Antibody Fv variants against 5-carboxymethyl-2-hydroxymuconate delta-isomerase

The target is 5-carboxymethyl-2-hydroxymuconate delta-isomerase from Pseudomonadota, and the binder is an antibody Fv.

Target sequence: MPNVIIEVSHDHLISQPDNLLARVNDTLWQSGNFKLQSDIKSRIYYPNHALVGLTDSGDEAFVMAHFYLMPGRDDATIQSLAQRIADAIKAHLQQFESEVPVGSLQICVNSTTLSANYVKQYVEFK

Starting binder: VH: QVQLQQSGPELVKPGVSVKISCKASGYTFTRFYMYWVKQRPGQGLEWIGWINPKNGETKYNEKFKGKATLTADTSSSTASMQLSSLTSEDSAVYFCARLRLMFRLYWGQGTSVTVSS VL: DIVLTQSPASLAVSLGQRATISCRASESLQKGRYTVLNWYQQKPGQPPKLLIYRGSRLQSGIPARFSGSGSRTDFTLTINPVEADDVATYYCQQLDLKTSTFGSGTKLEIK

Modelled complex:
């Protein structure tokens, strides 16, 4: 842990997706809250269907990041980390704005603290 | 809702210029690219170019460079196209079309330009 | 420059039958994860009306008797069954931020 799952409402909204993932992982690493860079994992998904509001205006989009981390941090720290993720996504979208023709876009970050039942294993291939 | 209201028909002589307007309402004008498309009588559709109203950036089909000039006025939410040095080949219906998500277009009603000697 | 070759140029179909219209692109219309191809219906004196986008997605409010298929360079619009209201000209379009290109059109008539 941590893991970030980024859902993007429309499959054309993210230019340079590897840069977005790198920016998200870097802002979490630079926070000083994690001991190993390789523990930070992120990915982008696109739903087959998405809707903002009551009708398909063709003008509204969202990015929903699901941020998962181990327990033990206070709420202020968790909120600061979530804000870092939101800011990284915003900065990325602003850097590539001319390639993203959208009327409005909401960036949402939800933080979930995992239970003690989380399991991680390493696999080594000889 | 979203509406693109284009200026009325133009009957003009060869060699002059004409300016066609497209007034947008029902959305934030600066957030969407505006495309322009030409259709000659009884013929197909041709892309002219687009403008980003936020910053004035344009891209033209090479065929229309020097013929068409795209502008946008954010204070009036109006995109415009000027056609220069008109010939009979410029007689057509001209559409503005706003870009939508998933690379779809919302079309204006069209403006007829007739160039006659 | 992308060229869209549309066939046939005109088509006469009996009511209740299937109409099939082809669009072939000079290069792949696959852009990363998606296809940049639209289909339009146009009646005289009207702007084009979007039927299909992304090669196969039905636009909201369009009857399910319209469908799009194909990939990369070869695309098909199918109307099944054909109704009287379908008399129109049909265009394919490639659309992205770099360019937009239209097919030459297919005129559909009822025989």
């Amino acid at each position: 842990m941590p893991n970030v799952i980024i859902e993007v409402s429309h499959d054309h909204l993210i230019s340079q997706p590897d840069n977005l993932l790198a920016r998200v992982n870097d802002t979490l690493w630079q926070s000083g809250n994690f001991k190993l860079q390789s523990d930070i994992k992120s990915r982008i998904y696109y739903p087959n269907h998405a809707l903002v509001g009551l009708t398909d205006s063709g003008d509204e989009a969202f990015v929903m990041a699901h941020f998962y981390l181990m327990p033990g941090r206070d709420d202020a720290t968790i909120q600061s980390l979530a804000q870092r993720i939101a800011d990284a996504i915003k900065a990325h979208l602003q850097q590539f704005e001319s390639e993203v023709p959208v009327g409005s876009l909401q960036i949402c970050v939800n933080s979930t603290t995992l239970s003690a039942n989380y399991v991680k294993q390493y696999v080594e291939f000889k | 809702q979203v509406q693109l209201q284009q200026s009325g028909p133009e009957l003009v002589k060869p060699g002059v210029s004409v300016k066609i307007s497209c007034k947008a309402s029902g959305y934030t004008f600066t957030r969407f690219y505006m495309y322009w498309v030409k259709q000659r009588p009884g013929q197909g559709l041709e892309w002219i170019g687009w403008i980003n109203p936020k910053n004035g950036e344009t891209k033209y089909n090479e065929k229309f460079k020097g013929k068409a000039t795209l502008t946008a006025d954010t204070s009036s939410s109006t995109a415009s196209m000027q056609l220069s040095s008109l010939t009979s080949e410029d007689s057509a219906v001209y559409f503005c079309a706003r870009l939508r998500l998933m690379f779809r277009l919302y079309w204006g009603q069209g403006t007829s330009v007739t160039v006659s000697s | 420059d992308i060229v869209l070759t549309q066939s046939p140029a005109s088509l006469a179909v009996s009511l209740g039958q299937r109409a099939t219209i082809s669009c072939r692109a000079s290069e792949s219309l696959q852009k990363g994860r998606y296809t940049v191809l639209n289909w339009y219906q146009q009646k005289p004196g009207q702007p084009p009306k979007l039927l299909i986008y992304r090669g196969s997605r039905l636009q909201s409010g369009i009857p399910a008797r319209f469908s799009g298929s194909g990939s990369r360079t070869d695309f098909t619009l199918t109307i099944n069954p054909v109704e009287a209201d379908d008399v129109a000209t049909y265009y394919c379009q490639q659309l992205d931020l770099k360019t937009s290109t239209f097919g030459s059109g297919t005129k559909l008539e009822i025989k």

The site consists mostly of loops. It includes His10 to Leu13, Tyr46 and Asn48, the acidic stretch from Asp56 to Glu60, and the helical Glu97 to Glu99 with the following loop, Val100 to Gly103.

Binder residues carry the prefix H: (heavy chain) or L: (light chain) and are numbered sequentially along each chain; target residues have no prefix. All structures and binding changes are computational predictions, not observations. Each variant is built on and compared with the reference, the best design up to that point.

Variant 1. H:Leu101→Phe changes a CDR-H3 residue that lies among His10, His12, Gly58, Asp59, Glu60 and Val102, with a backbone hydrogen bond to Gly58. The variant is likely a poorer binder than the reference. No reliable binding pose emerges, perhaps because a rigid aromatic ring fits this enclosed space less well than leucine does.

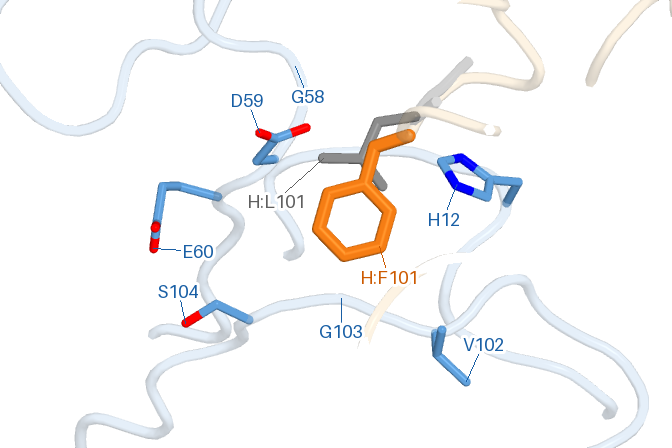
H:Leu101→Phe near His12, Gly58, Asp59, Glu60 and Val102, with the old side chain gray, the new one orange and target residues blue. Each close-up shows one of several predicted models, with close polar atoms joined by dashes; the description keeps to bonds found in a majority of the models.

Variant 2. H:Asn52→Phe replaces a CDR-H2 residue that has no consistent contact with the target. For this variant, the predicted affinity improves. The new ring rests against Ser98, probably covering helix surface that the short, polar asparagine leaves open. The variant becomes the reference.

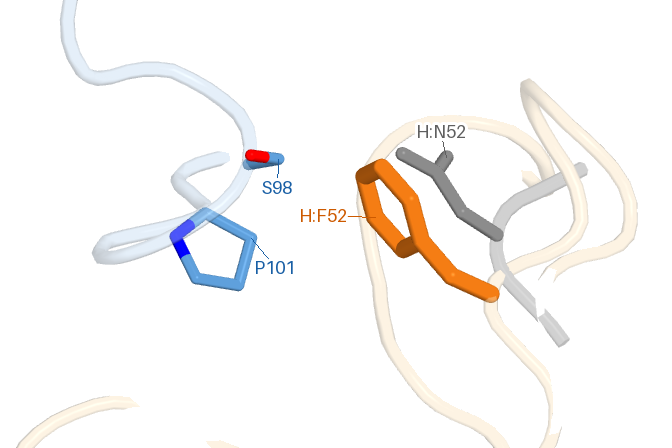
H:Asn52→Phe beside Ser98 and Pro101.

Variant 3. H:Leu101→Arg and H:Phe103→Tyr alter the leucine between the histidines and Asp59, and a CDR-H3 neighbour that touches His12. In the model, binding is severely impaired. The complex has no dependable pose. Burying a large charged group at H:101 may be costly even with acids nearby, but its effect cannot be separated from that of the added hydroxyl at H:103.

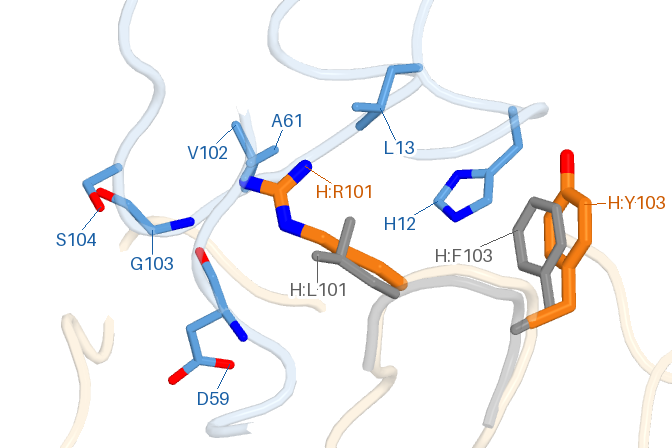
H:Leu101→Arg and H:Phe103→Tyr laid onto the earlier design's pose, near His12, Leu13, Asp59 and Val102.

Variant 4. H:Arg100→Ile replaces a CDR-H3 arginine that forms a salt bridge with Asp56 in the current reference. If this mutation is introduced, binding is expected to weaken. The pose becomes uncertain. A short, uncharged side chain plausibly suits this acidic loop less well than a long, positive one.

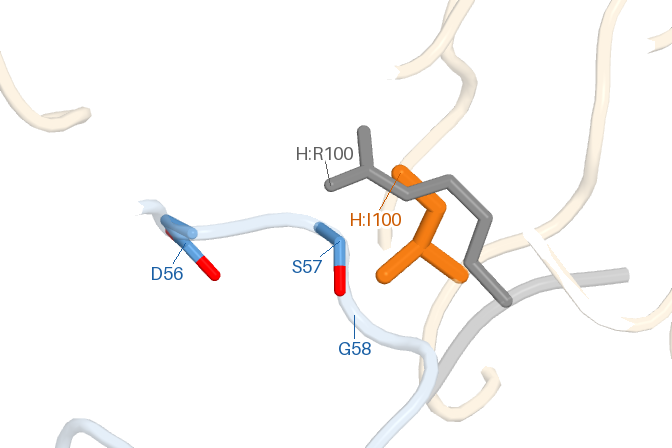
H:Arg100→Ile beside Asp56, Ser57 and Gly58.

Variant 5. H:Phe52→Thr and H:Met102→Ser change the ring on Ser98 and a CDR-H3 methionine that contacts His10, Asp11 and His12. With both, the binder likely ranks below the reference. H:Thr52 has no lasting contact, and H:Ser102 retains only the backbone hydrogen bond to His12. H:Phe103 reaches Val100, but the salt bridge from H:Lys54 to Glu97 disappears. Reduced packing at either mutated position could account for the decline.

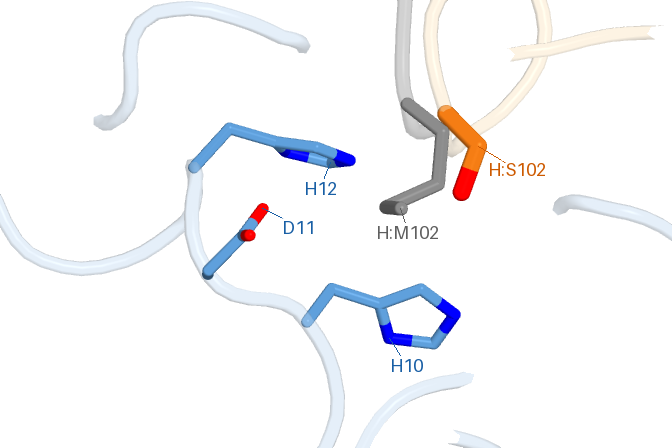
H:Met102→Ser beside His10, Asp11 and His12.

Variant 6. H:Arg31→Lys exchanges one basic residue for another at a CDR-H1 position that touches Gly103. The result is likely a poorer binder than the reference, and its placement on the target is unresolved. Charge alone seems insufficient here; arginine's longer reach and flat guanidinium group may suit the exposed backbone of this loop.

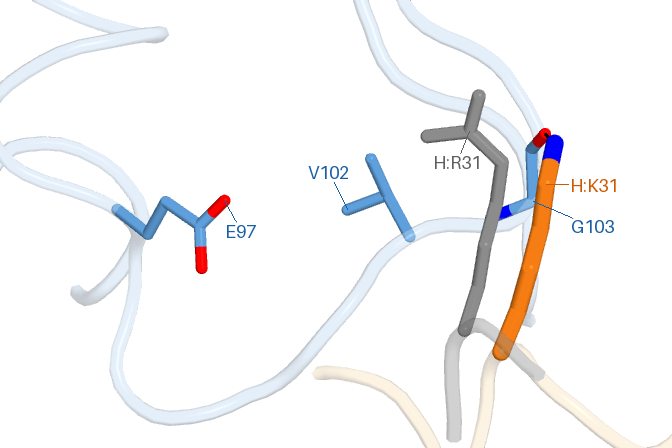
H:Arg31→Lys near Glu97, Val102 and Gly103.

Variant 7. H:Tyr33→Asp and H:Leu101→Met replace a CDR-H1 tyrosine that hydrogen-bonds to the Ser98 backbone and the enclosed CDR-H3 leucine. The predicted affinity holds steady, and the reference stays. H:Asp33 makes no regular contact, while H:Met101 keeps the leucine's packing partners without the backbone bond to Gly58. Elsewhere, H:Phe103 meets Pro101 and H:Tyr106 hydrogen-bonds to the Ser57 backbone. Flexible, nonpolar methionine appears to fit, although the two mutations could be offsetting each other.

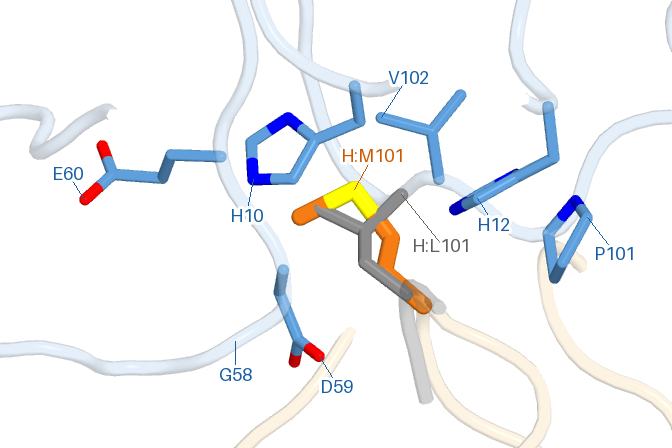
H:Leu101→Met among His10, His12, Gly58, Asp59, Glu60 and Val102.

Variant 8. H:Tyr33→Arg and L:Arg57→Trp change the same tyrosine and a CDR-L2 arginine that hydrogen-bonds to the Asn48 backbone. Modelled binding is improved, and both mutations enter the reference. H:Arg33 bonds to both the backbone and side chain of Ser98, whereas L:Trp57 only grazes Asn48. H:Arg31 gains a bond to the Val100 backbone, and H:Phe52 and H:Lys54 settle against Glu97. Lost are the bond from H:Leu101 to Gly58, the packing of H:Met102 against His12 and the salt bridge from H:Arg104 to Asp56. A closer hold on the acidic helix is a plausible explanation, but neither mutation is tested alone.

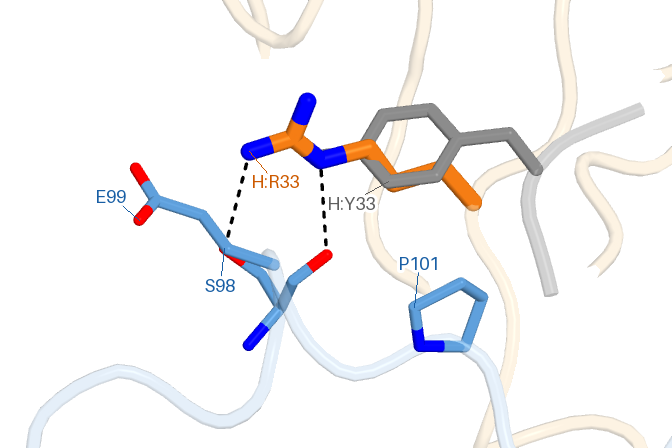
H:Tyr33→Arg beside Ser98, Glu99 and Pro101.

Variant 9. H:Phe32→Leu and H:Arg100→Val replace a CDR-H1 ring lying against Asp59, Pro101, Val102 and Gly103, and an arginine that now only skims Gly58, Asp59 and Pro101. If both are introduced, binding is predicted to weaken sharply. H:Leu32 no longer reaches Gly103, which H:Thr28 and H:Arg31 touch instead. H:Val100 contacts Gly58 and H:Arg98 bonds to the Ser57 backbone, but H:Arg33 loses the Ser98 side chain and H:Phe52 loses Glu97. The smaller residue at H:32 and the missing charge at H:100 may each contribute.

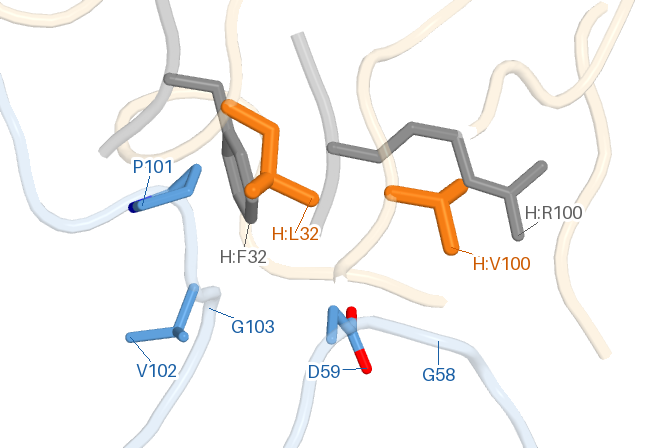
H:Phe32→Leu and H:Arg100→Val near Gly58, Asp59, Pro101, Val102 and Gly103.

Variant 10. H:Phe103→Leu changes the CDR-H3 residue that leans on His12. With this mutation, the binder likely ranks above the reference, and it takes that role. Leucine keeps the His12 contact, and H:Arg33 gains a salt bridge with Glu99. The smaller side chain may let the Fv seat more favorably, though the local contacts do not show how.

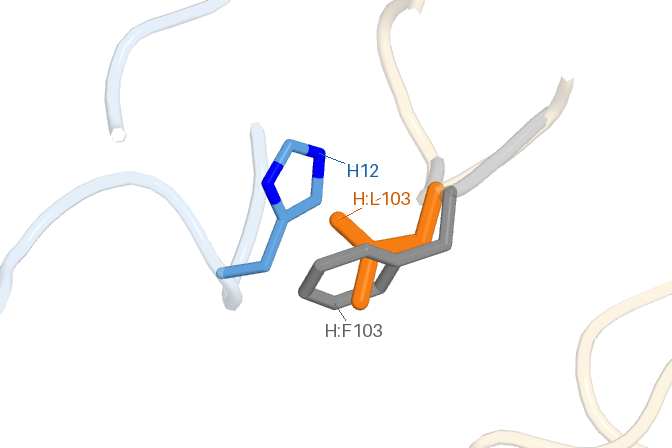
H:Phe103→Leu beside His12.

Variant 11. H:Arg98→Gln neutralizes the CDR-H3 residue that forms a salt bridge with Asp59. The variant is likely a poorer binder than the reference. Glutamine finds no stable partner, and H:Arg100 takes over the salt bridge. H:Phe32 loses Asp59, while H:Leu101 trades Leu13 and Val102 for Gly58 and a backbone bond to Pro101. The original ion pair probably helps position the surrounding residues in a way its substitute does not.

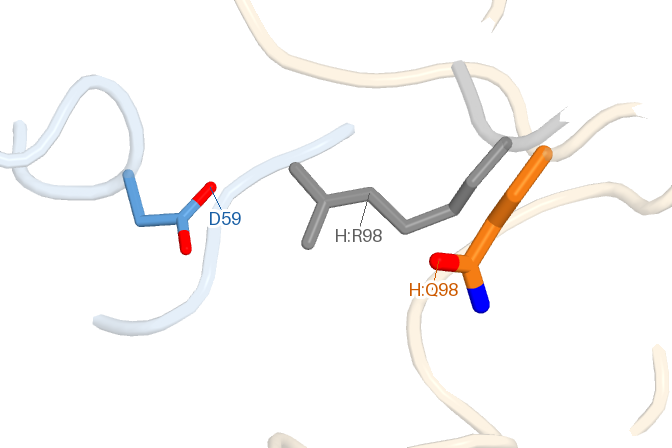
H:Arg98→Gln beside Asp59.

Variant 12. H:Arg100→Gly removes the side chain of a residue in only marginal contact with Gly58, Asp59 and Pro101. The computed affinity declines steeply. Glycine has the same faint contacts, but H:Phe32 loses Pro101 and Val102, and H:Arg33 loses the Ser98 side chain. H:Phe52 reaches Val102 and H:Leu101 gains backbone bonds to His12 and Gly58, evidently without compensating. Glycine may loosen CDR-H3 in addition to removing a charge near the acidic loop.

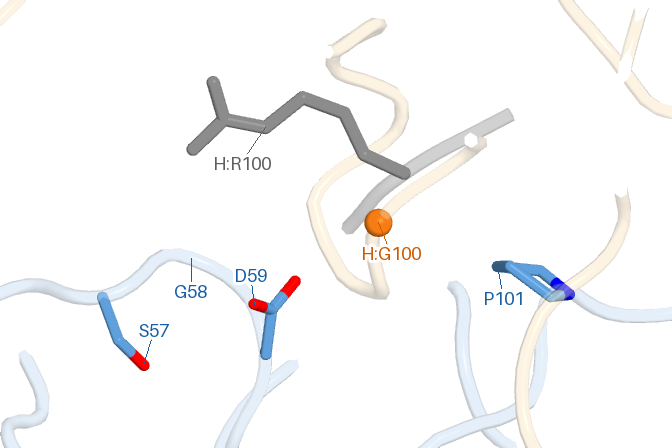
H:Arg100→Gly near Ser57, Gly58, Asp59 and Pro101.

Variant 13. H:Arg100→Tyr puts a large aromatic residue at the same lightly contacting position. Predicted binding is impaired. Tyrosine lies against Gly58, and H:Leu101 adds contacts with Gly58 and Glu60 and a backbone bond to Gly58, so the added contacts do not explain the result. The isoleucine, valine, glycine and tyrosine variants all lack the positive charge, which suggests that attraction to the acidic loop matters even without close contact.

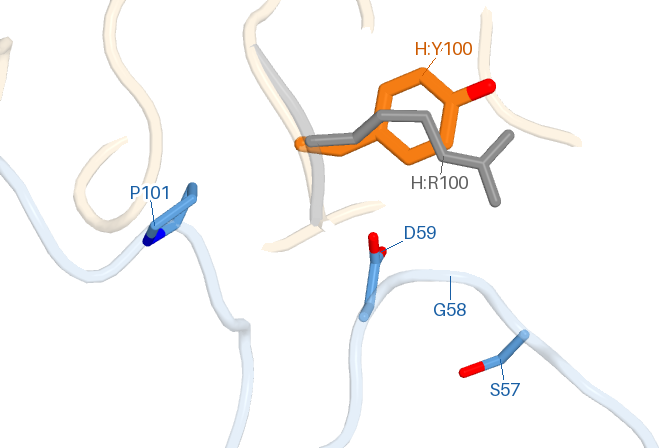
H:Arg100→Tyr near Ser57, Gly58, Asp59 and Pro101.

Variant 14. H:Arg31→Ala truncates the arginine that now hydrogen-bonds to the backbone of Val100 and Val102. If this mutation is introduced, binding is expected to weaken greatly. No well-defined pose remains. Alanine's side chain cannot donate hydrogen bonds, and together with the lysine variant this points to a specific role for the guanidinium group.

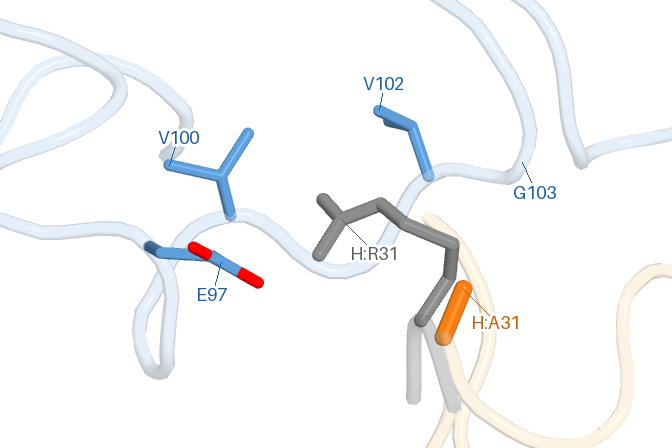
H:Arg31→Ala near Glu97, Val100, Val102 and Gly103.

Variant 15. H:Met102→Leu changes the residue that touches His10 and bonds through its backbone to His12. With leucine, the binder likely ranks alongside the reference, which is retained. Both interactions persist, as is reasonable for a nonpolar side chain of similar size and a hydrogen bond made by the main chain.

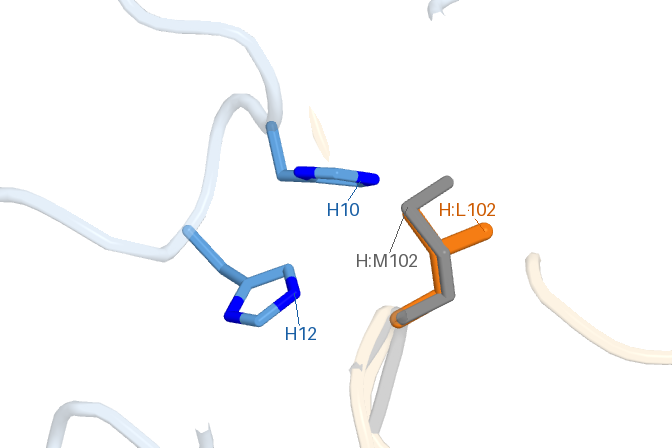
H:Met102→Leu beside His10 and His12.

Variant 16. H:Phe52→Ser replaces the ring that covers Glu97 and Ser98. The variant is likely a far poorer binder than the reference, and the model cannot place it with confidence. Serine, like asparagine and threonine, is probably too small and polar to cover this face of the helix.

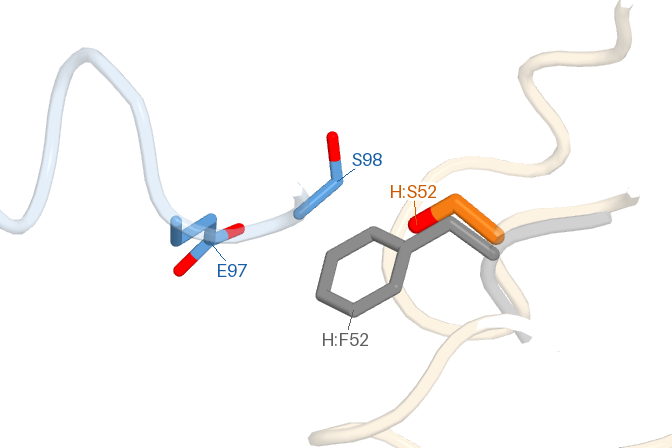
H:Phe52→Ser laid onto the earlier design's pose, beside Glu97 and Ser98.

The best design overall is variant 10, which carries H:Tyr33→Arg, H:Asn52→Phe, H:Phe103→Leu and L:Arg57→Trp. It is predicted to bind far better than the starting Fv, with a confidently modelled interface.

Final binder: VH: QVQLQQSGPELVKPGVSVKISCKASGYTFTRFRMYWVKQRPGQGLEWIGWIFPKNGETKYNEKFKGKATLTADTSSSTASMQLSSLTSEDSAVYFCARLRLMLRLYWGQGTSVTVSS VL: DIVLTQSPASLAVSLGQRATISCRASESLQKGRYTVLNWYQQKPGQPPKLLIYRGSWLQSGIPARFSGSGSRTDFTLTINPVEADDVATYYCQQLDLKTSTFGSGTKLEIK

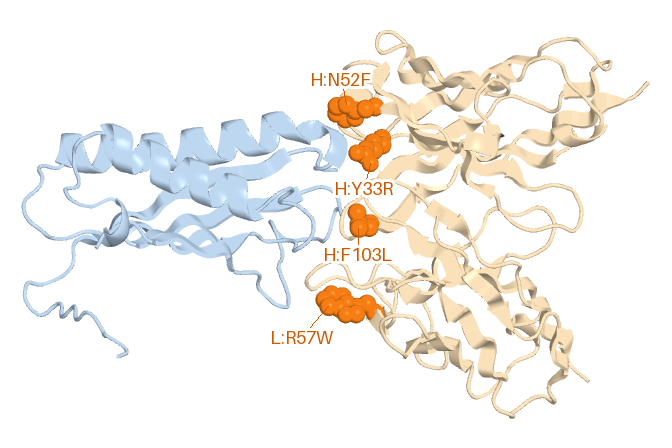
The final complex, with the target pale blue, the binder pale orange and the side chains that differ from the start as orange spheres.

The predictions favor a binder that meets this target's acidic residues and exposed backbone with basic side chains. Arginine is preferred at H:31 for the Val100 and Val102 backbone, at H:98 for Asp59, and at H:100 near the acidic loop. H:Arg33 engages Ser98 and Glu99, although its benefit is seen only together with L:Trp57. H:Lys54 pairs with Glu97, and L:Arg33 and L:Arg54 pair with Asp11, but these positions are untested.

The predictions also favor nonpolar side chains sized to their sites: phenylalanine at H:52 over the helix, leucine or possibly methionine at H:101, methionine or leucine at H:102, and leucine at H:103 against His12. H:Phe32 covers Asp59 and Pro101 to Gly103 and is best kept, though it is changed only in a double mutant. They argue against small polar residues at H:52, phenylalanine and probably arginine at H:101, and replacing the arginines at H:31, H:98 or H:100, even where the direct contact looks slight.